Biochemist: A tryptophan sits among the strands of this site, on the bacterial transferrin-binding protein B C-lobe/N-lobe beta barrel domain-containing protein. Facing it is a helical minibinder of 63 residues.

Target: MKQFITIMLAILLCCGCSGGSEFVAETGPFNGGFTNENGESIGAFSFTVINNVLQGTGVINHNGDNITVTISAALSGKVINGQVNNSTFGAGPLWGTFDNVSYAEGGFTFTGNAGVATTTGTWSAAIP

Starting binder: SLERIFEDALRILLNTGDLEAAADYFRREFRKLKGVTPKDRYRYSQYKRALLEIHEERRRAAQ

In silico complex, binder last:
Amino acid sequence: MKQFITIMLAILLCCGCSGGSEFVAETGPFNGGFTNENGESIGAFSFTVINNVLQGTGVINHNGDNITVTISAALSGKVINGQVNNSTFGAGPLWGTFDNVSYAEGGFTFTGNAGVATTTGTWSAAIP
Amino acid sequence: SLERIFEDALRILLNTGDLEAAADYFRREFRKLKGVTPKDRYRYSQYKRALLEIHEERRRAAQ
């Protein structure tokens, strides 16, 4: 067997550890909260991360109503691109980054289905 | 100012193509700011979103 193949196999074995050069968040659950532009806590949520998919549920106070939402996102490394959604009451984008494997933060919007009212703010989440 | 810190983070992204380095710089410098309001935190999140979108557009254009 050639030395080149042996060296390549050794390199592959060393890099065979999951998440070598790739960022992999903790599975969770992450617990977090929504904060509006005025600094008021307007909701809470929880999510898990499995196979670069962020999925969770929570509550957002929108226009005085507590609305249950689903949270879903595709992950690309530390990057979070997703949404908050309730098919009856509204939806909006959710975005952010993981600062490390156990903490993430970002922003969001939630627009009611009539399109007239929008709640905007920030979120953060951590493993307890 | 937040706008200047964003411009510097964007410069890192454009010069290196390294989104993680740009975002890490942006976070570190944002945490040094004093007198940060809730509106500033939301604007910070919007600037972070802009870094993500610019990075993706440049990646797509380079293919």

Structural biologist: That is the target's Trp95, and the binder's second and third helices lie against the surface around it. All the structures are computed, as is every verdict on whether binding rises, falls or holds; nothing is measured.

Biochemist: Binder Leu52, in the third helix, rests on target Val79. Tell me what L52I does to predicted affinity.

Structural biologist: Raises it. Ile52 still meets Val79, and binder Lys39 gains a hydrogen bond to target Asn38. The branched side chain may fit this hydrophobic spot better. This mutant becomes the parent sequence, our baseline for comparison.

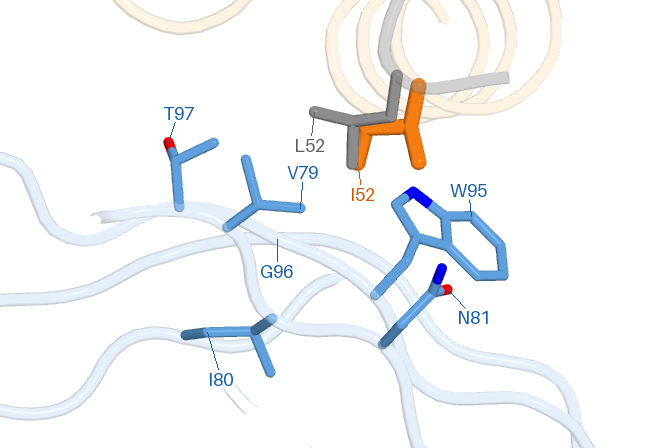
L52I near target Val79 and Trp95, with the old side chain gray, the new one orange and target residues blue. Here and below, any dashes link polar atoms that lie close in one sampled model; the discussion ignores those that don't recur across predictions.

Biochemist: Ser45, on the same helix, hydrogen-bonds to target Trp95 through a backbone contact. Does S45D leave the target bound more firmly than the parent sequence does?

Structural biologist: No, far less firmly, by prediction. The mutant finds no reliable binding position. Probably a larger, charged side chain is hard to accommodate so close to the target's strands.

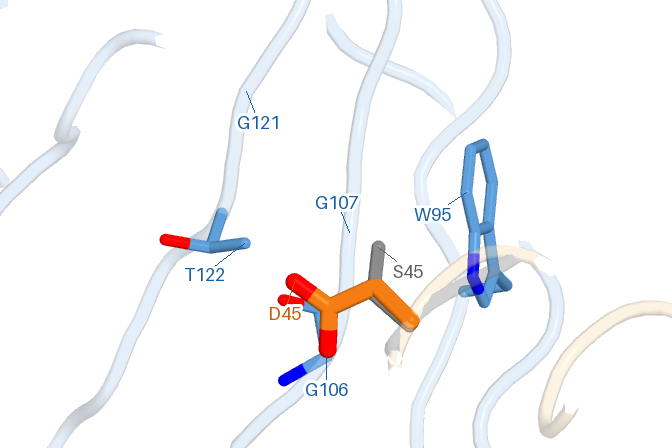
S45D laid onto the earlier design's pose, near target Trp95, Gly106 and Gly107.

Biochemist: Arg27, in the second helix, forms a salt bridge with target Asp99, while Arg49, in the third, lies against target Pro93 and Trp95. Does R27M+R49Q gain or lose affinity?

Structural biologist: It is predicted to lose a great deal, and its placement becomes uncertain. Methionine cannot form the salt bridge and glutamine has less reach, but this pair cannot tell us which matters.

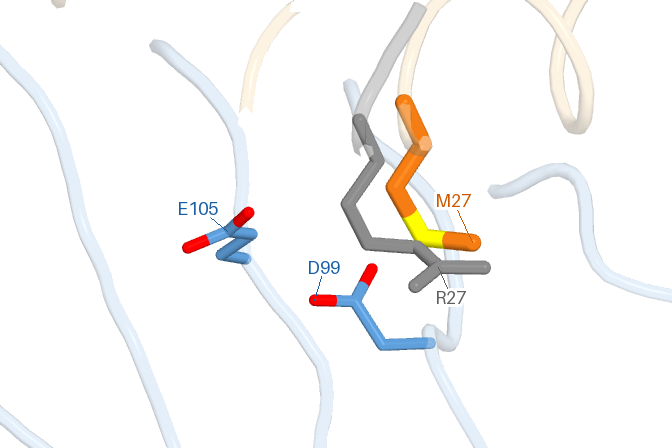
R27M near target Asp99 and Glu105.

Biochemist: Binder Tyr42, in the third helix, covers target Glu37, Thr120, Gly121 and Thr122. With Arg49 again on Pro93 and Trp95, what does Y42R+R49Y do?

Structural biologist: It lowers predicted affinity sharply, leaving no trustworthy model of the complex. Exchanging a rigid ring and a flexible cation could spoil the fit at either position.

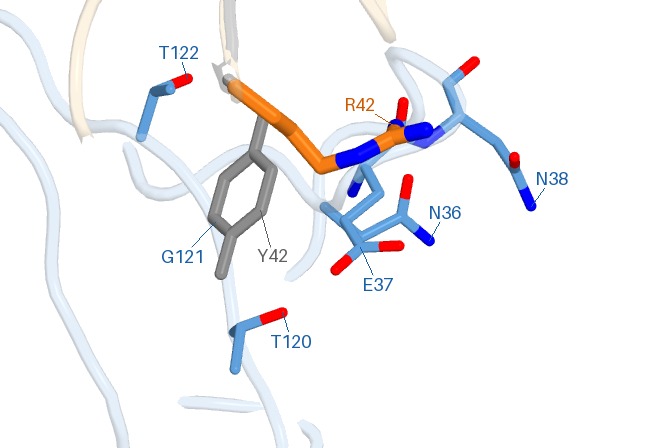
Y42R laid onto the earlier design's pose, near target Glu37 and Thr120 to Thr122.

Biochemist: I'm curious about R49Q alone, replacing that arginine over Pro93 and Trp95. Is the target held more firmly?

Structural biologist: No, less firmly in the model. Gln49 keeps Trp95 and hydrogen-bonds to target Asn81, but leaves Pro93. The binder shifts: its Leu19 comes off target Val79, and target Lys78 swaps its salt bridge from binder Asp24 to Glu20. Arginine's length seems to help seat the helix.

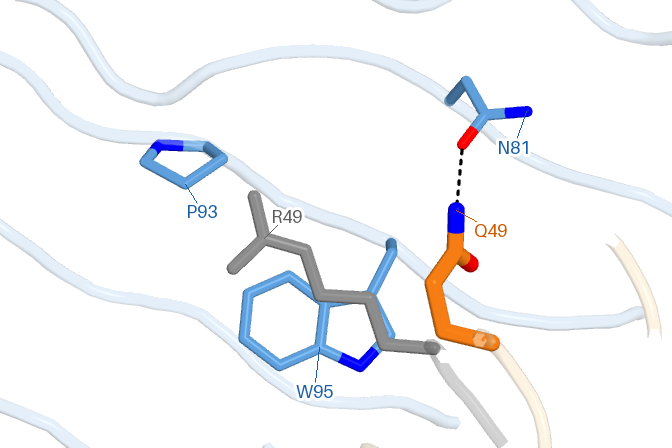
R49Q near target Asn81, Pro93 and Trp95.

Biochemist: Ala23, in the second helix, just grazes target Thr97, and Tyr42 spans Glu37 and Thr120 to Thr122. Explain whether A23G+Y42H gains or loses affinity.

Structural biologist: It loses heavily in the prediction, with no dependable docking. Glycine may loosen the helix, and histidine may be too polar for that patch; their effects cannot be separated.

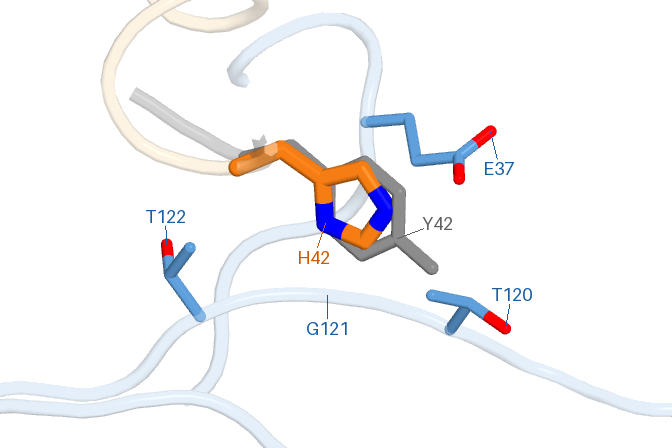
Y42H near target Glu37, Thr120, Gly121 and Thr122.

Biochemist: Lys48, in the third helix, lies across target Gly96 and Thr97 and hydrogen-bonds to the threonine. Tell me what K48L does.

Structural biologist: It raises predicted affinity greatly. The hydrogen bond goes, but Leu48 keeps both neighbors and adds Trp95. Binder Ile52 now reaches Trp95 too, and Tyr42 hydrogen-bonds to target Thr120. A hydrophobic cluster around the indole probably repays more than the lost polar contact. K48L joins L52I in the parent sequence.

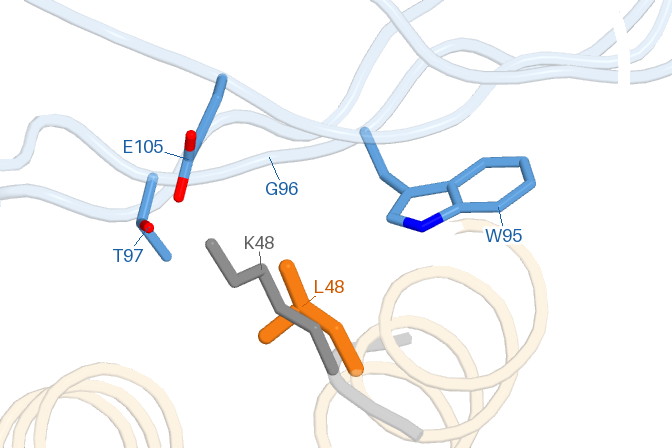
K48L near target Trp95, Gly96 and Thr97.

Biochemist: Arg4, in the first helix, has no lasting contact with the target, and Tyr44, in the third, only brushes target Glu105. Does R4E+Y44V bind more firmly?

Structural biologist: No, it is expected to bind far less firmly. Neither new residue engages the target steadily. Binder Ser45 gains contact with Trp95 and Lys39 loses its bond to Asn38, which hardly explains such a drop. The binder's own fold or its more negative charge might be responsible.

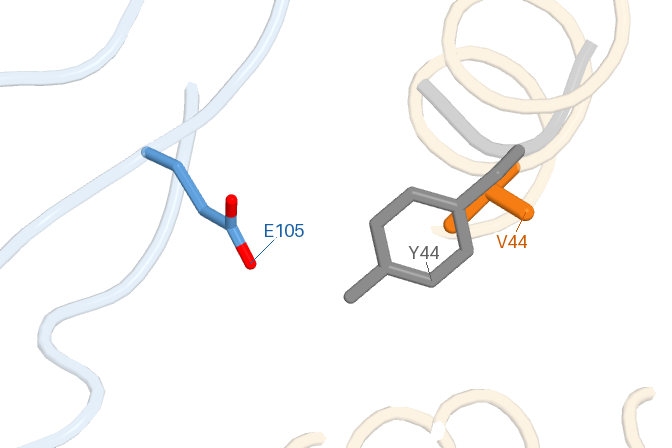
Y44V near target Glu105.

Biochemist: Binder Arg27 pairs with target Asp99 but sits near the like charge of target Lys78. Arg31, a turn along, pairs with Asp99 and Glu105. Does R27W+R31N gain or lose?

Structural biologist: Neither; predicted affinity is about the same. Trp27 lies against Asp99 and hydrogen-bonds to it and Glu105, while Asn31 makes no stable contact. Those bonds and relief from repulsion may offset the missing salt bridges. The parent sequence stays as it is.

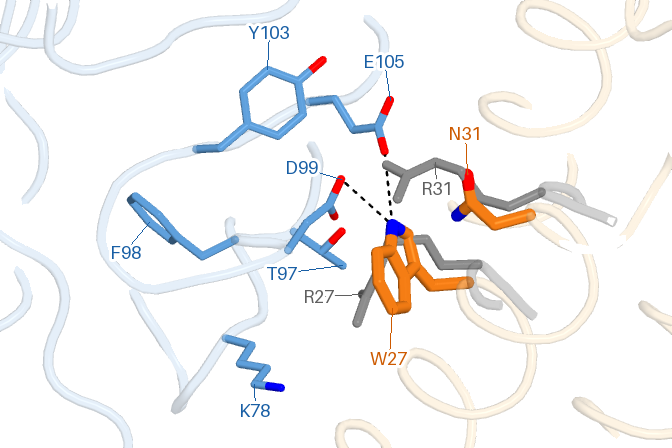
R27W and R31N near target Lys78, Asp99 and Glu105.

Biochemist: Binder Ile52 now touches both Val79 and Trp95. What does I52V do to affinity?

Structural biologist: Lowers it steeply, according to the prediction. Val52 keeps Val79, but both it and binder Leu48 lose Trp95. Valine is branched like isoleucine but a carbon shorter, so the cluster apparently needs reach as well as shape.

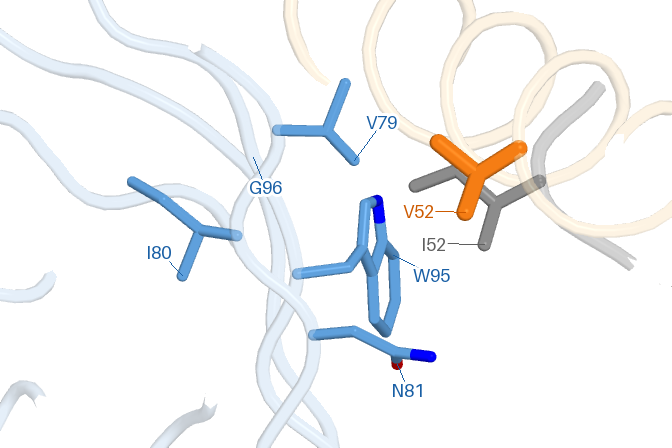
I52V near target Val79 and Trp95.

Biochemist: Asp24, in the second helix, makes a salt bridge with target Lys78. I'm curious whether D24Y holds the target more firmly.

Structural biologist: No, the computed binding is weaker. Tyr24 finds no consistent partner, and binder Glu20 stops resting against Lys78. An acid likely helps hold that loop lysine in a way a neutral ring cannot.

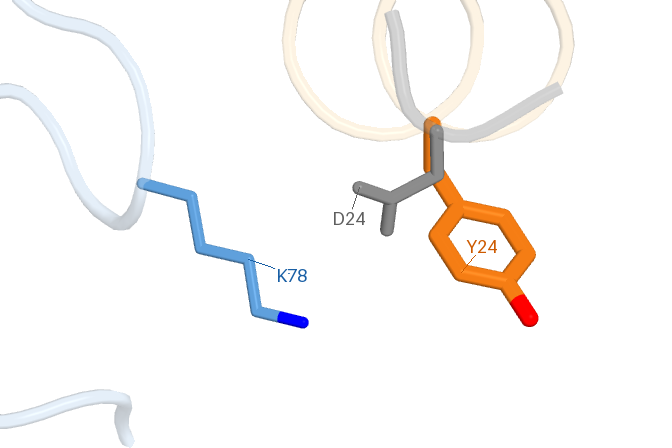
D24Y near target Lys78.

Biochemist: Lys34 lies in a binder loop, without regular target contact. Does K34P gain or lose affinity?

Structural biologist: Neither; it is essentially conserved in the model. Pro34 also stays clear, and the loop seems to accept its rigidity. A salt bridge from binder Lys39 to target Glu37 disappears at no evident cost. We keep the lysine.

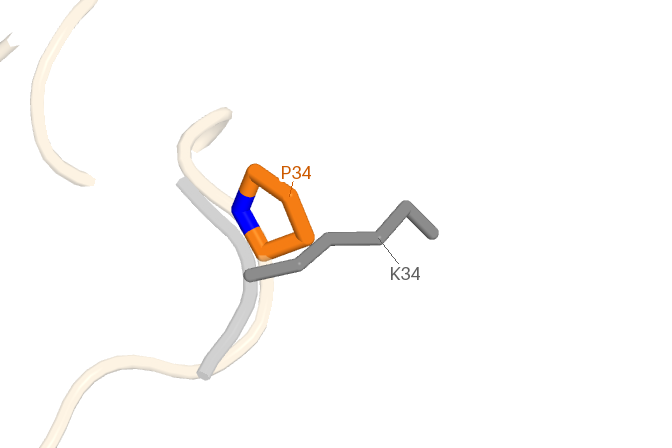
K34P, with no target residue close enough to be drawn.

Biochemist: Pro38, early in the binder's third helix, sits against the target loop at Asn38 and Gly39. Tell me what P38A does.

Structural biologist: It leaves predicted affinity roughly unchanged. Ala38 keeps Asn38 and gives up Gly39, suggesting that a small side chain suffices at this edge. The substitution is not carried forward.

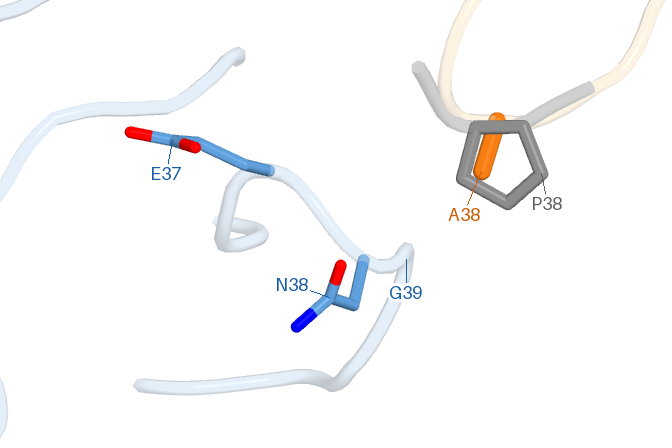
P38A near target Glu37, Asn38 and Gly39.

Biochemist: Arg27 still pairs with Asp99 near Lys78, while Tyr47, in the third helix, has no persistent target contact. Does R27M+Y47R bind more firmly than the parent sequence?

Structural biologist: No, about as firmly, by prediction. Met27 settles against target Phe98 and Asp99, binder Arg31 adds packing against Asp99, and Arg47 stays unengaged. Nonpolar contact may stand in for the salt bridge. Methionine is tolerable in this combination, though the parent sequence keeps its arginine.

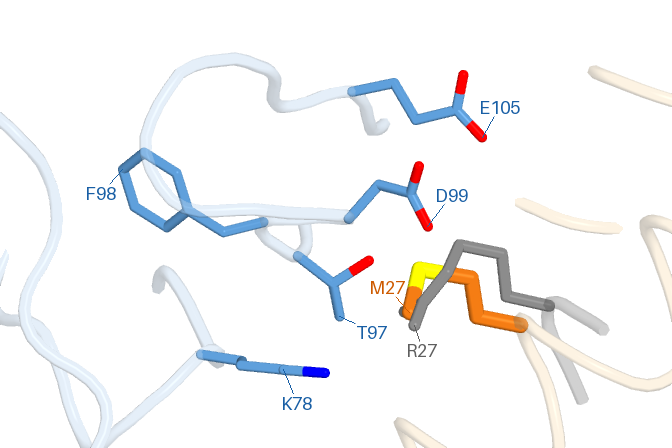
R27M near target Phe98 and Asp99.

Biochemist: Back to binder Arg49, over Pro93 and Trp95. Explain whether R49I gains or loses affinity.

Structural biologist: It is predicted to lose a lot. Ile49 touches Trp95 but misses Pro93, as glutamine does. Hydrophobicity alone seems insufficient: arginine offers a long, flexible chain and a positive charge that can interact favorably with an aromatic ring.

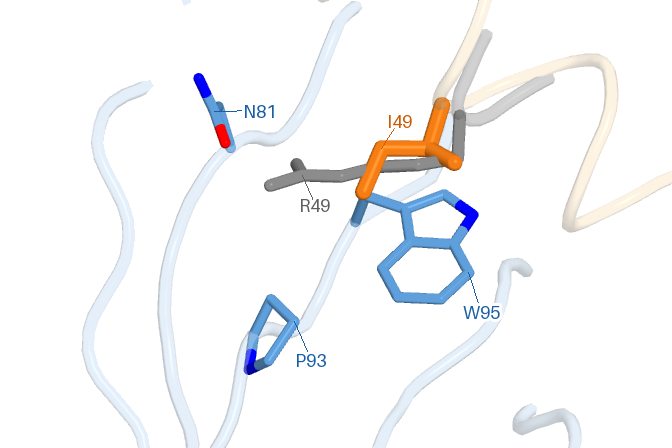
R49I near target Asn81, Pro93 and Trp95.

Biochemist: Gly35, in the binder's loop, has no settled target contact. Tyr42 lies on Glu37, Thr120 and Gly121 and hydrogen-bonds to Thr120. What does G35N+Y42V do?

Structural biologist: It raises predicted affinity. Asn35 stays off the target, and Val42 keeps Glu37 and Gly121 while losing Thr120. Binder Ser45 gains packing against Trp95, and Arg27 a hydrogen bond to Thr97. A compact nonpolar residue may let the helix settle, or asparagine may favor the loop's shape; neither can claim the credit alone. Both enter the parent sequence.

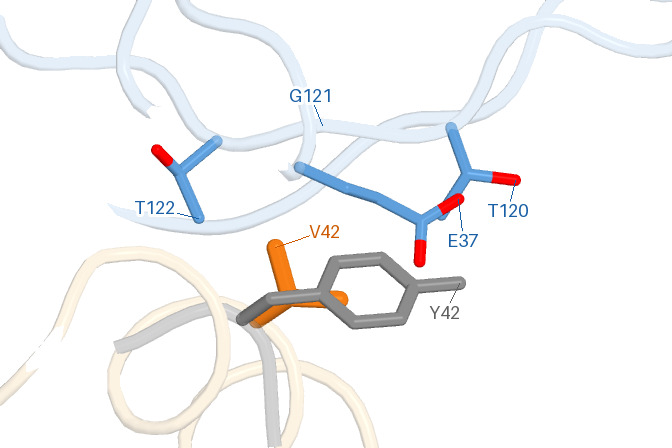
Y42V near target Glu37, Thr120, Gly121 and Thr122.

Biochemist: Which design comes out best overall?

Structural biologist: That mutant, carrying G35N+Y42V+K48L+L52I. It is predicted to bind far better than the starting design, with a confidently modelled interface.

Final binder: SLERIFEDALRILLNTGDLEAAADYFRREFRKLKNVTPKDRVRYSQYLRALIEIHEERRRAAQ

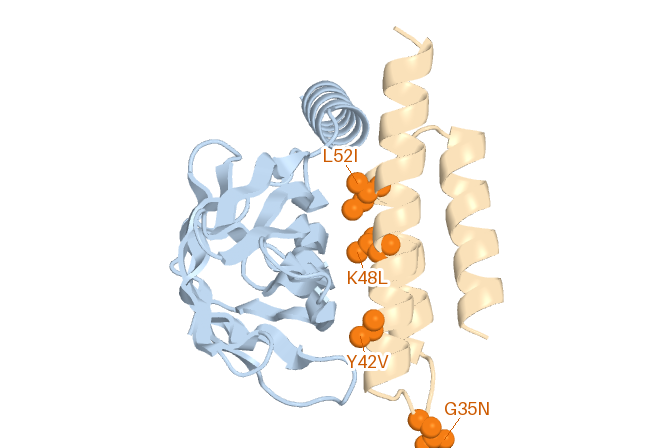
The final complex, with the target pale blue, the binder pale orange and side chains that differ from the start as orange spheres.

Biochemist: So what does this target want from a binder?

Structural biologist: The predictions favor a third helix fitted closely around target Trp95. That means leucine at binder position 48, isoleucine at 52 to span Val79 and Trp95, arginine at 49 to reach Pro93, and a small, neutral serine at 45. Valine suits 42, at least alongside Asn35.

On the second helix, they favor an acid at 24 facing target Lys78, with binder Leu19 on Val79 and Glu20 on the Lys78 loop. Arginines at 27 and 31 complement target Asp99 and Glu105, although other residues serve comparably in the combinations examined. Positions 34 and 38 also tolerate a change.

The predictions argue against aspartate at 45, valine at 52, glutamine or isoleucine at 49, and tyrosine at 24. Arginine and histidine at 42 are suspect, but appear only with other substitutions. And R4E+Y44V warns that residues with little target contact are not necessarily free to change.